How does an antibody grip a helical surface where acidic side chains sit right beside hydrophobic ones? Burying nonpolar surface pays, but every charge pulled out of water needs a new partner. That is the problem posed by our target, an alanine and proline rich membrane protein from Mycobacteriaceae.

Here is the target: MWTWWQARPPRYDEATQAAAADAACAAYTQVRAGVETNTHLAPPGGDSDVTGVLAVAANARVALTGGGQYLLDILDPATPPELAAPIRQFGTKLMQFGTAATAGAPDGDPGQQALKRDLDVLDATIDRLCH

And here is our starting antibody Fv: VH: QVQLVESGGGLVKPGGSLRLSCAASGFTFSDFYMNWVRQAPGKGLEWVGRIYNKANGYTTDHAAPVKGRFAISRDDSENTLYLQMNSLKTEDTAVYYCTTELGFGELFSKNLLYVWGQGTMVTVSS VL: DIQMTQSPSSLSASVGDRVTITCRAGQSILSLLNWYQQKPGKAPKLLIYAAINLESGVPSRFSGSGSGTDFTLTISSLQREDFATYYCQQRLSHTSFGGGTKVEIK

Modelled complex:
Amino acid sequence: MWTWWQARPPRYDEATQAAAADAACAAYTQVRAGVETNTHLAPPGGDSDVTGVLAVAANARVALTGGGQYLLDILDPATPPELAAPIRQFGTKLMQFGTAATAGAPDGDPGQQALKRDLDVLDATIDRLCH
Amino acid sequence: QVQLVESGGGLVKPGGSLRLSCAASGFTFSDFYMNWVRQAPGKGLEWVGRIYNKANGYTTDHAAPVKGRFAISRDDSENTLYLQMNSLKTEDTAVYYCTTELGFGELFSKNLLYVWGQGTMVTVSS
Amino acid sequence: DIQMTQSPSSLSASVGDRVTITCRAGQSILSLLNWYQQKPGKAPKLLIYAAINLESGVPSRFSGSGSGTDFTLTISSLQREDFATYYCQQRLSHTSFGGGTKVEIK
Repeated sequence: MWTWWQARPPRYDEATQAAAADAACAAYTQVRAGVETNTHLAPPGGDSDVTGVLAVAANARVALTGGGQYLLDILDPATPPELAAPIRQFGTKLMQFGTAATAGAPDGDPGQQALKRDLDVLDATIDRLCH
Repeated sequence: QVQLVESGGGLVKPGGSLRLSCAASGFTFSDFYMNWVRQAPGKGLEWVGRIYNKANGYTTDHAAPVKGRFAISRDDSENTLYLQMNSLKTEDTAVYYCTTELGFGELFSKNLLYVWGQGTMVTVSS
Repeated sequence: DIQMTQSPSSLSASVGDRVTITCRAGQSILSLLNWYQQKPGKAPKLLIYAAINLESGVPSRFSGSGSGTDFTLTISSLQREDFATYYCQQRLSHTSFGGGTKVEIK
């Protein structure tokens, strides 16, 4: 309705936008750290520890799918679009990667490789925007 | 064998220039971000700068003390990282190391590659 | 730039001692901290990444703990080959290193 007459989106003041950007960057960094910490944990009892191997895999899946959903849920509408867009894409692709891995997609799967490359570019983009 | 080998260090006068090279082998160099880290004699480790991979447009970041004076580049076809050092100061005297940085996609690799070279000595002295 | 304060700057210990080295970040770095060992004339060697993860080939007597601003490297039973300088590194923003801890034989 408003967009029919005016091409200008609603504006937030600079302080509100800066606070939203800071919160988005903090949430992003937390999710990224969770993925880094949990993707290579050693099972407590080593490779023969079947329960430990499953627990490590579950932690990695939570970091991916739960982290992705958290990023999508926490983004404030005042977040600058140039930051919000790559964070949404990152969150969505993180969940896609984790869901496919949970469904048994192997490391060599072309879809998983494409997601890794996309996530790499999105991560580097967001890092530069947040620092 | 996974390896990084620095070269090009030497003695240079203040205000001079020097170019360091870091030759990589045994891994897919083009996928990694690369860093330069230096260590002054008897001192600690100090980050110098980073260059991203091809997918990220080879973007660079530098530490404040070297910004504008040092430039990082890479040639993925030659598996080589470079550090161009200009307007050298005596406080730039150090051993310079190259090291890998895992991009986010590489966090999912089976074997994480945290690789350091042996270092090359740069002495800036009158 | 995130200030990393490492303590002690040096310590003396005997073979078999439990050694604890601490690292404090000027702001939260979550778990984005690495530990390195460096012997004279050698490149740093990664021991611990992401605060707690032991690098392949590193003896199990090394362990890392902590998150946020306070981190600890522990050597449970010091060996002769562990006399070296140890550095922490934050990886949250543009990376920076602690000042180092020199571990000497008593």

Every structure and outcome here is a computer prediction, not a measurement. H: and L: mark the binder's heavy and light chains, and target residues take no prefix. Numbering runs sequentially along each chain.

## Round 1: Changing both chains

We begin with H:Tyr33Asn + H:Tyr114Lys + L:Arg91Gln + L:Leu92Tyr. H:Tyr33 hydrogen-bonds to Asp120, L:Arg91 forms a salt bridge with Glu36, L:Leu92 rests on Thr29, and H:Tyr114 has no regular partner.

Predicted binding with these substitutions worsens sharply, so the starting design remains the current lead. No reliable arrangement of the complex emerges. Disturbing the partners of two carboxylates could be costly, but we cannot apportion the blame.

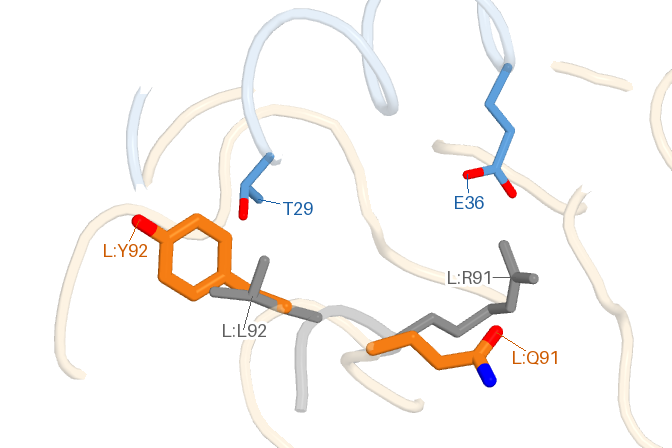
L:Leu92Tyr + L:Arg91Gln, with old side chains gray, new ones orange, and target Thr29 and Glu36 blue. These views use one predicted model apiece and draw its polar contacts as dashes; the discussion ignores those that don't recur across predictions.

## Round 2: A hydroxyl and a branch

H:Tyr33Phe + H:Leu102Ile removes a hydroxyl beside Asp120 and reshapes a residue without lasting target contact.

Carrying this pair, the binder is predicted to bind worse than the current lead. H:Phe33 still lies against Asp120 but cannot hydrogen-bond to it, the likeliest cost, though H:Ile102 may contribute.

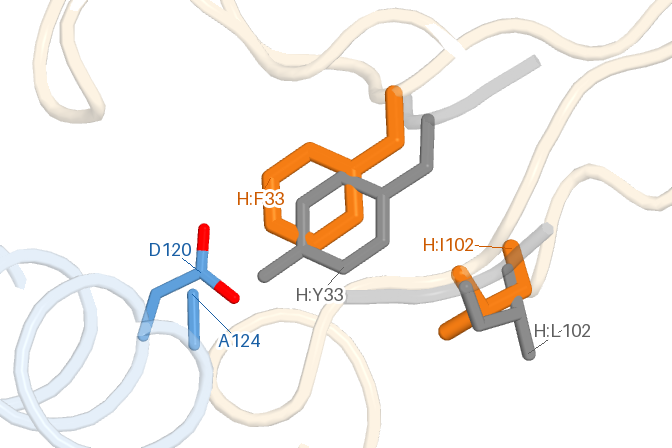
H:Tyr33Phe + H:Leu102Ile, with target Asp120 and Ala124.

## Round 3: Proline and aspartate

In H:Lys110Pro + L:Leu92Asp, the outgoing lysine grazes His40 and the leucine sits against Thr29.

The binder bearing both is expected to fall far short of the current lead. Its placement is uncertain, so we can only suspect a misplaced charge, a constrained loop, or both.

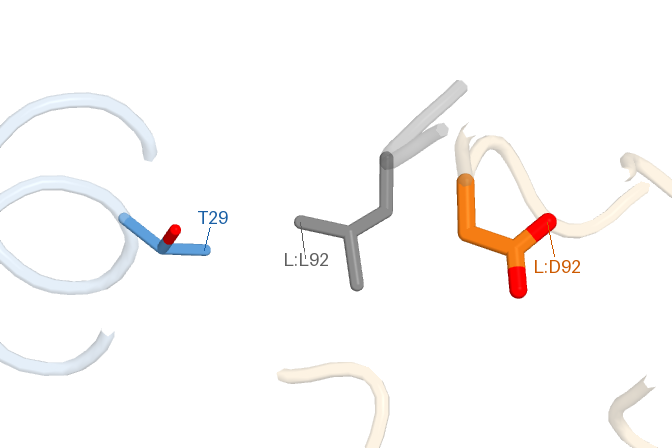
L:Leu92Asp, with target Thr29.

## Round 4: Two tyrosines

Now consider H:Phe104Tyr + L:Asn53Tyr. H:Phe104, in CDR-H3, nestles among Arg32, Val35, Phe90, Leu94, Leu119 and Asp123, its backbone bonded to Asp120. L:Asn53 only skims Thr37, His40 and Leu41.

With these tyrosines, predicted binding weakens greatly, and the complex cannot be modelled reliably. The largely nonpolar pocket may reject a hydroxyl, although the light-chain tyrosine could also interfere.

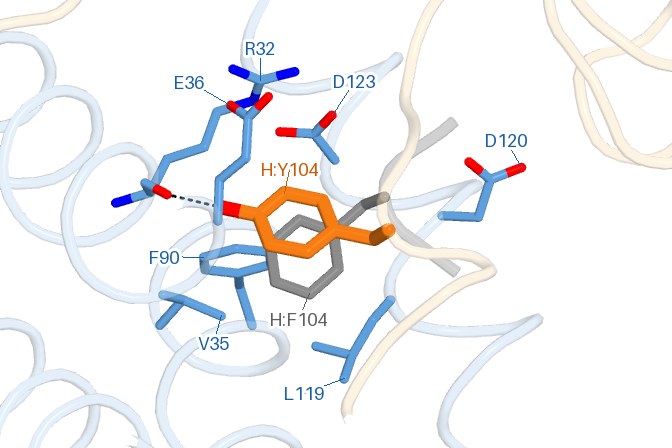
H:Phe104Tyr among target residues including Val35, Phe90 and Leu119.

## Round 5: CDR-H3 and the light loops

Next comes H:Leu107Asp + H:Phe108Leu + L:Asn53Ile + L:His94Leu. H:Leu107 touches Glu36 and bonds to His40 through its backbone, while H:Phe108 contacts Val35, Thr39, Leu64, Phe97 and Lys116. L:Asn53 is marginal, and L:His94 lacks a consistent partner.

Modelled binding with this set improves, making it the current lead. H:Asp107 adds a hydrogen bond to His40, despite lying near the like-charged Glu36, and H:Leu108 retains Phe97 and Lys116. L:Ile53 settles against Thr37 and His40, and L:Leu94 against His131. Nearby, H:Ser109 gains a bond to Lys116. A better fit around His40 may explain the gain, but no substitution is tested alone.

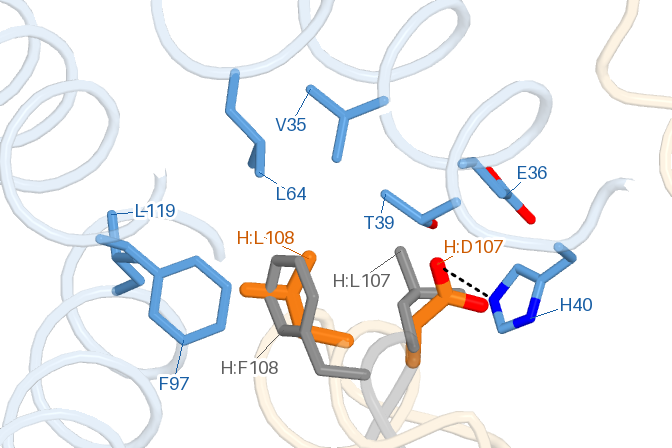
H:Phe108Leu + H:Leu107Asp, with target residues including Glu36, His40 and Phe97.

## Round 6: Beside Thr37

L:Ser31Val replaces a serine that hydrogen-bonds to Thr37.

Carrying valine, the binder is predicted to bind much like the current lead, which we keep. Valine just brushes Ala33 and Thr37, while H:Thr59 picks up Arg128. The serine's bond appears dispensable.

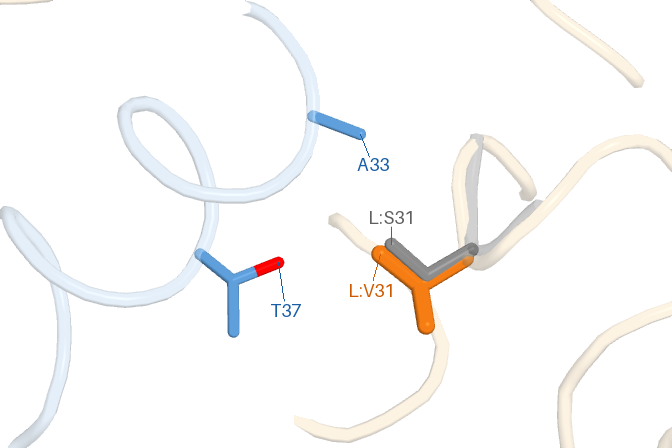
L:Ser31Val, with target Ala33 and Thr37.

## Round 7: Across four loops

Take H:Asn56Val + H:Leu112Ala + L:Glu55Gln + L:Ser93Arg. H:Asn56 bonds to Asp120 and touches Val121, H:Leu112 leans on His40, L:Ser93 bonds to His131, and L:Glu55 has no regular partner.

The binder bearing these performs about like the current lead in the prediction, and we leave them behind. H:Val56 covers Val121 and Ala124, and L:Arg93 both bonds to and lies against His131. H:Ala112 loses His40, L:Gln55 stays unengaged, and several bonds to Asp120 disappear. Gains and losses may cancel.

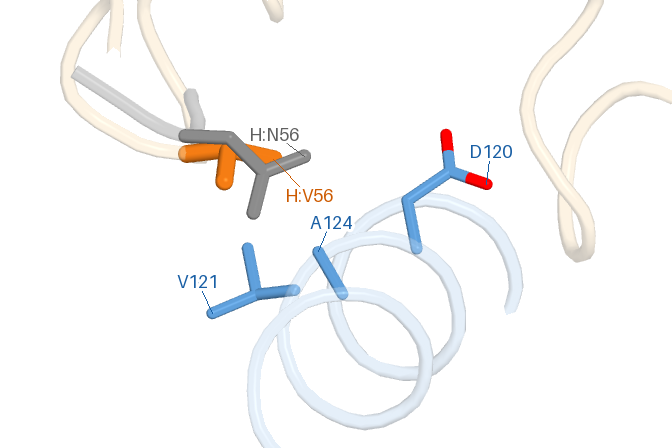
H:Asn56Val, with target Asp120, Val121 and Ala124.

## Round 8: Arginine and asparagine

H:Tyr52Arg + L:Ser31Asn changes a ring resting on Ala124 and, again, the serine bonded to Thr37.

With this pair, predicted binding improves, and the variant becomes the current lead. H:Arg52 keeps Ala124 and forms a salt bridge with Asp127, although the positive Arg128 is close. L:Asn31 preserves the Thr37 bond. The bridge is a plausible explanation, but the credit belongs to the pair.

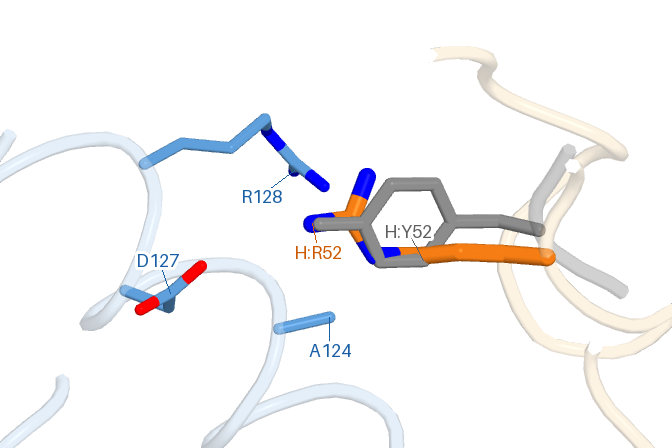
H:Tyr52Arg, with target Ala124, Asp127 and Arg128.

## Round 9: Loop and framework

In H:Leu108Arg + L:Tyr49His, the leucine contacts Phe97 and Lys116, and the framework tyrosine contacts His40.

Computed binding with these substitutions worsens markedly. H:Arg108 abandons the leucine's site for His40, which L:His49 scarcely reaches, and H:Asp107 loses a bond to His40. A positive charge probably fits poorly between a nonpolar ring and a lysine, though losing the tyrosine may matter too.

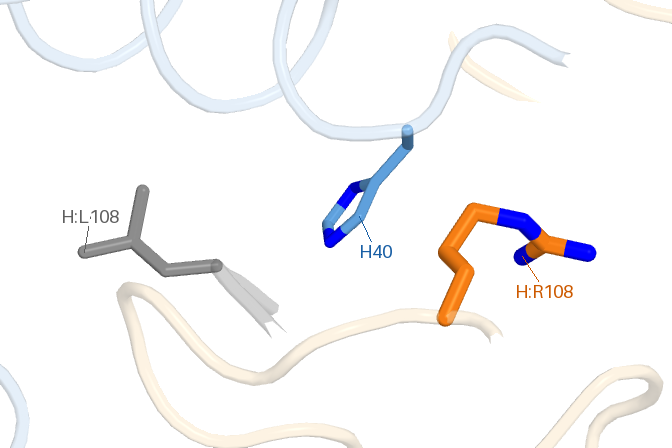
H:Leu108Arg and target His40, with the old binder overlaid on the new pose.

## Round 10: A branch in CDR-L2

L:Ala50Val enlarges a residue that only grazes Thr37.

Carrying it, the binder is predicted to bind better than the current lead, and takes its place. The valine's own contacts, faint ones with Glu36 and Thr37, hardly explain this. The effect may be indirect: H:Asp107 gains a hydrogen bond to Thr39 and H:Tyr114 one to His40, although H:Gly105 loses its backbone bond to Asp120.

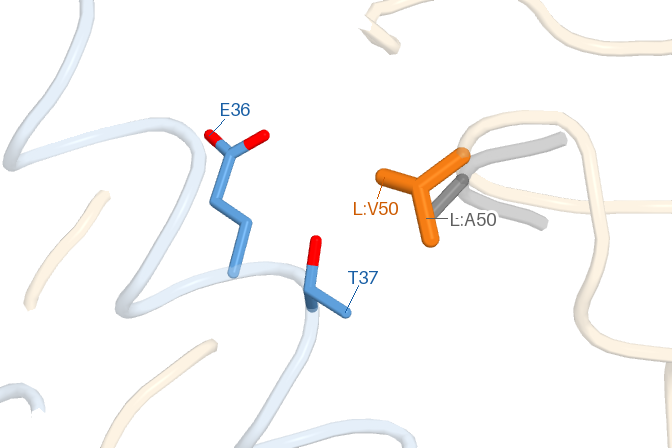
L:Ala50Val, with target Glu36 and Thr37.

## Round 11: Facing Glu36

L:Arg91Tyr exchanges the arginine that bridges to Glu36.

The binder bearing tyrosine is expected to underperform the current lead. The tyrosine touches and hydrogen-bonds to Glu36, but the two bonds gained in the previous round vanish. A neutral donor seems a poor substitute for positive charge, perhaps especially with H:Asp107 near that glutamate.

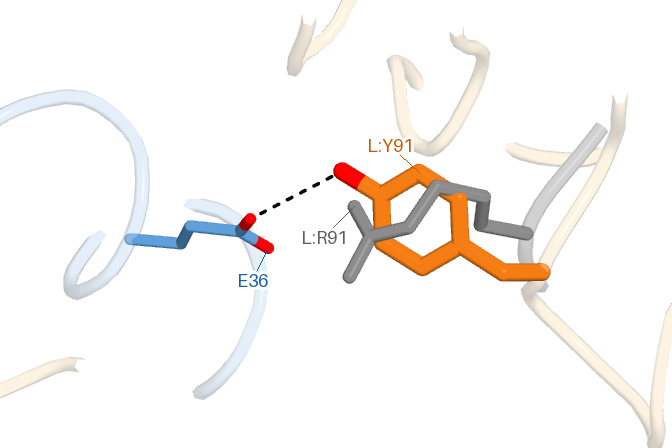
L:Arg91Tyr, with target Glu36.

## Round 12: Serine in CDR-H2

H:Asn56Ser shortens a side chain now resting on Val121.

With serine, predicted binding weakens greatly. It only skims Asp120, Val121 and Ala124. Elsewhere, H:Tyr33 loses its packing against Asp120, and the CDR-H3 bonds to Thr39 and Lys116 disappear. Since valine is tolerated here among round 7's changes, sufficient bulk may matter more than polarity.

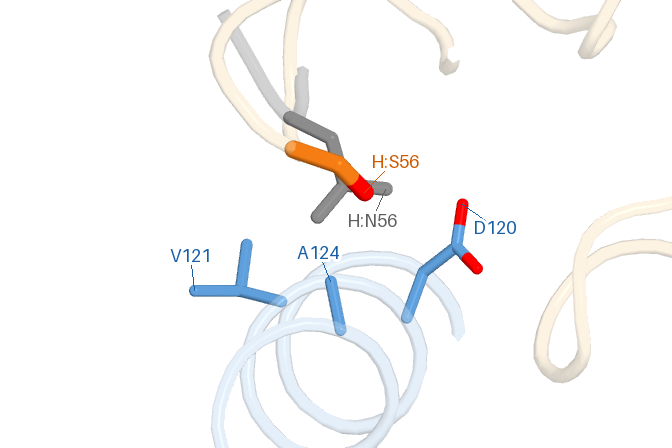
H:Asn56Ser, with target Asp120, Val121 and Ala124.

## Round 13: Two serines

H:Ser109Gly + L:Ser93Arg replaces one serine bonded to Lys116 and another lightly touching His131.

Modelled binding with this pair worsens. L:Arg93 lies against His131, but H:Gly109 merely brushes Thr39. The Lys116 bond is gone, as are those from H:Tyr33 and H:Asn53 to Asp120. New backbone bonds to Asp120 apparently fail to compensate.

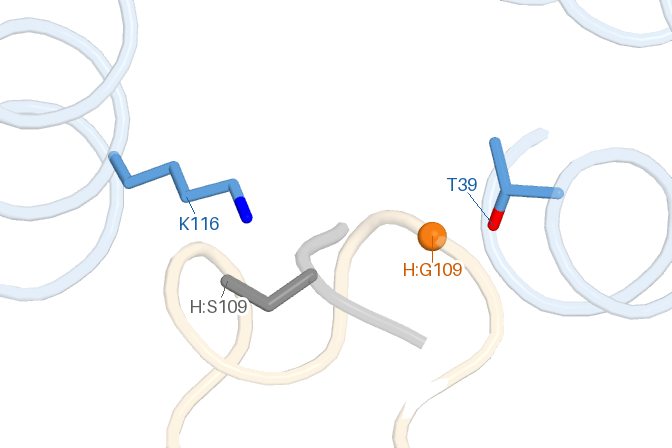
H:Ser109Gly, with target Thr39 and Lys116.

## Round 14: Neighbors in CDR-H3

In H:Lys110Pro + H:Asn111Arg, the lysine now rests on Thr39, while the asparagine has no lasting contact.

Carrying both, the binder is predicted to bind worse than the current lead. Proline meets the target's Asp107, and arginine finds no partner. The bonds from H:Asp107 to Thr39 and H:Tyr114 to His40 are lost, suggesting a shifted loop.

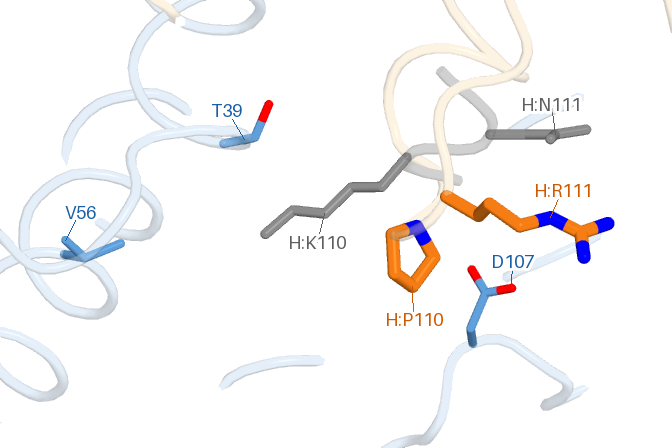
H:Lys110Pro + H:Asn111Arg, with target Thr39, Val56 and Asp107.

## Round 15: Two prolines

H:Leu102Pro + H:Lys110Pro changes an unengaged leucine and that same lysine on Thr39.

The binder bearing these is expected to trail the current lead. H:Pro102 stays unengaged, H:Pro110 grazes His40, and the same two bonds disappear. Proline at H:110 may distort the loop, though it is never tried alone.

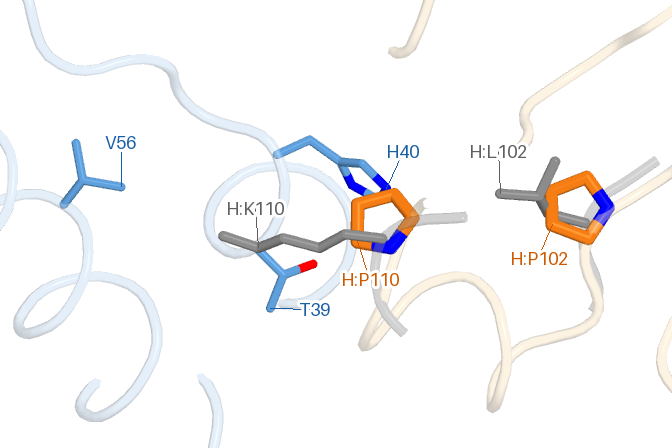
H:Lys110Pro + H:Leu102Pro, with target Thr39, His40 and Val56.

## What this target wants

Our best design combines rounds 5, 8 and 10: H:Tyr52Arg + H:Leu107Asp + H:Phe108Leu + L:Ser31Asn + L:Ala50Val + L:Asn53Ile + L:His94Leu. It is predicted to bind far better than the start, through a confidently modelled interface.

Here is its sequence: VH: QVQLVESGGGLVKPGGSLRLSCAASGFTFSDFYMNWVRQAPGKGLEWVGRIRNKANGYTTDHAAPVKGRFAISRDDSENTLYLQMNSLKTEDTAVYYCTTELGFGEDLSKNLLYVWGQGTMVTVSS VL: DIQMTQSPSSLSASVGDRVTITCRAGQSILNLLNWYQQKPGKAPKLLIYVAIILESGVPSRFSGSGSGTDFTLTISSLQREDFATYYCQQRLSLTSFGGGTKVEIK

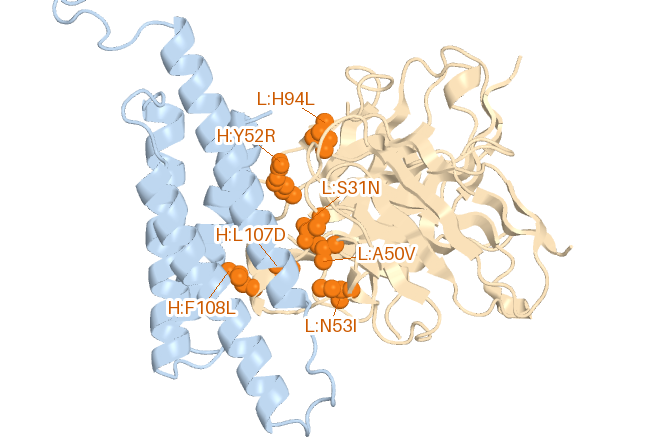
The final complex, with the target pale blue, the binder pale orange, and side chains changed from the start as orange spheres.

The predictions favor nonpolar anchors surrounded by matched polar partners. H:Phe104 fills the pocket by Phe90 and Leu119, and leucine suffices at H:108 beside Phe97. The target's acids take positive charges or donors: L:Arg91 for Glu36, H:Arg50 and H:Arg52 for Asp127, and H:Tyr33 and H:Asn53 for Asp120.

Around Thr37, Thr39 and His40, they favor hydrogen bonds from H:Asp107 and H:Tyr114, with branched nonpolar side chains at L:50 and L:53. They also favor keeping H:Ser109 for Lys116 and enough bulk at H:56 to reach Val121.

The clearest things to avoid are serine at H:56 and tyrosine in place of the charge at L:91. On the less certain evidence of combined substitutions, the predictions also discourage removing the hydroxyl at H:33 or H:109, adding one at H:104, and placing arginine at H:108, aspartate at L:92 or proline at H:110.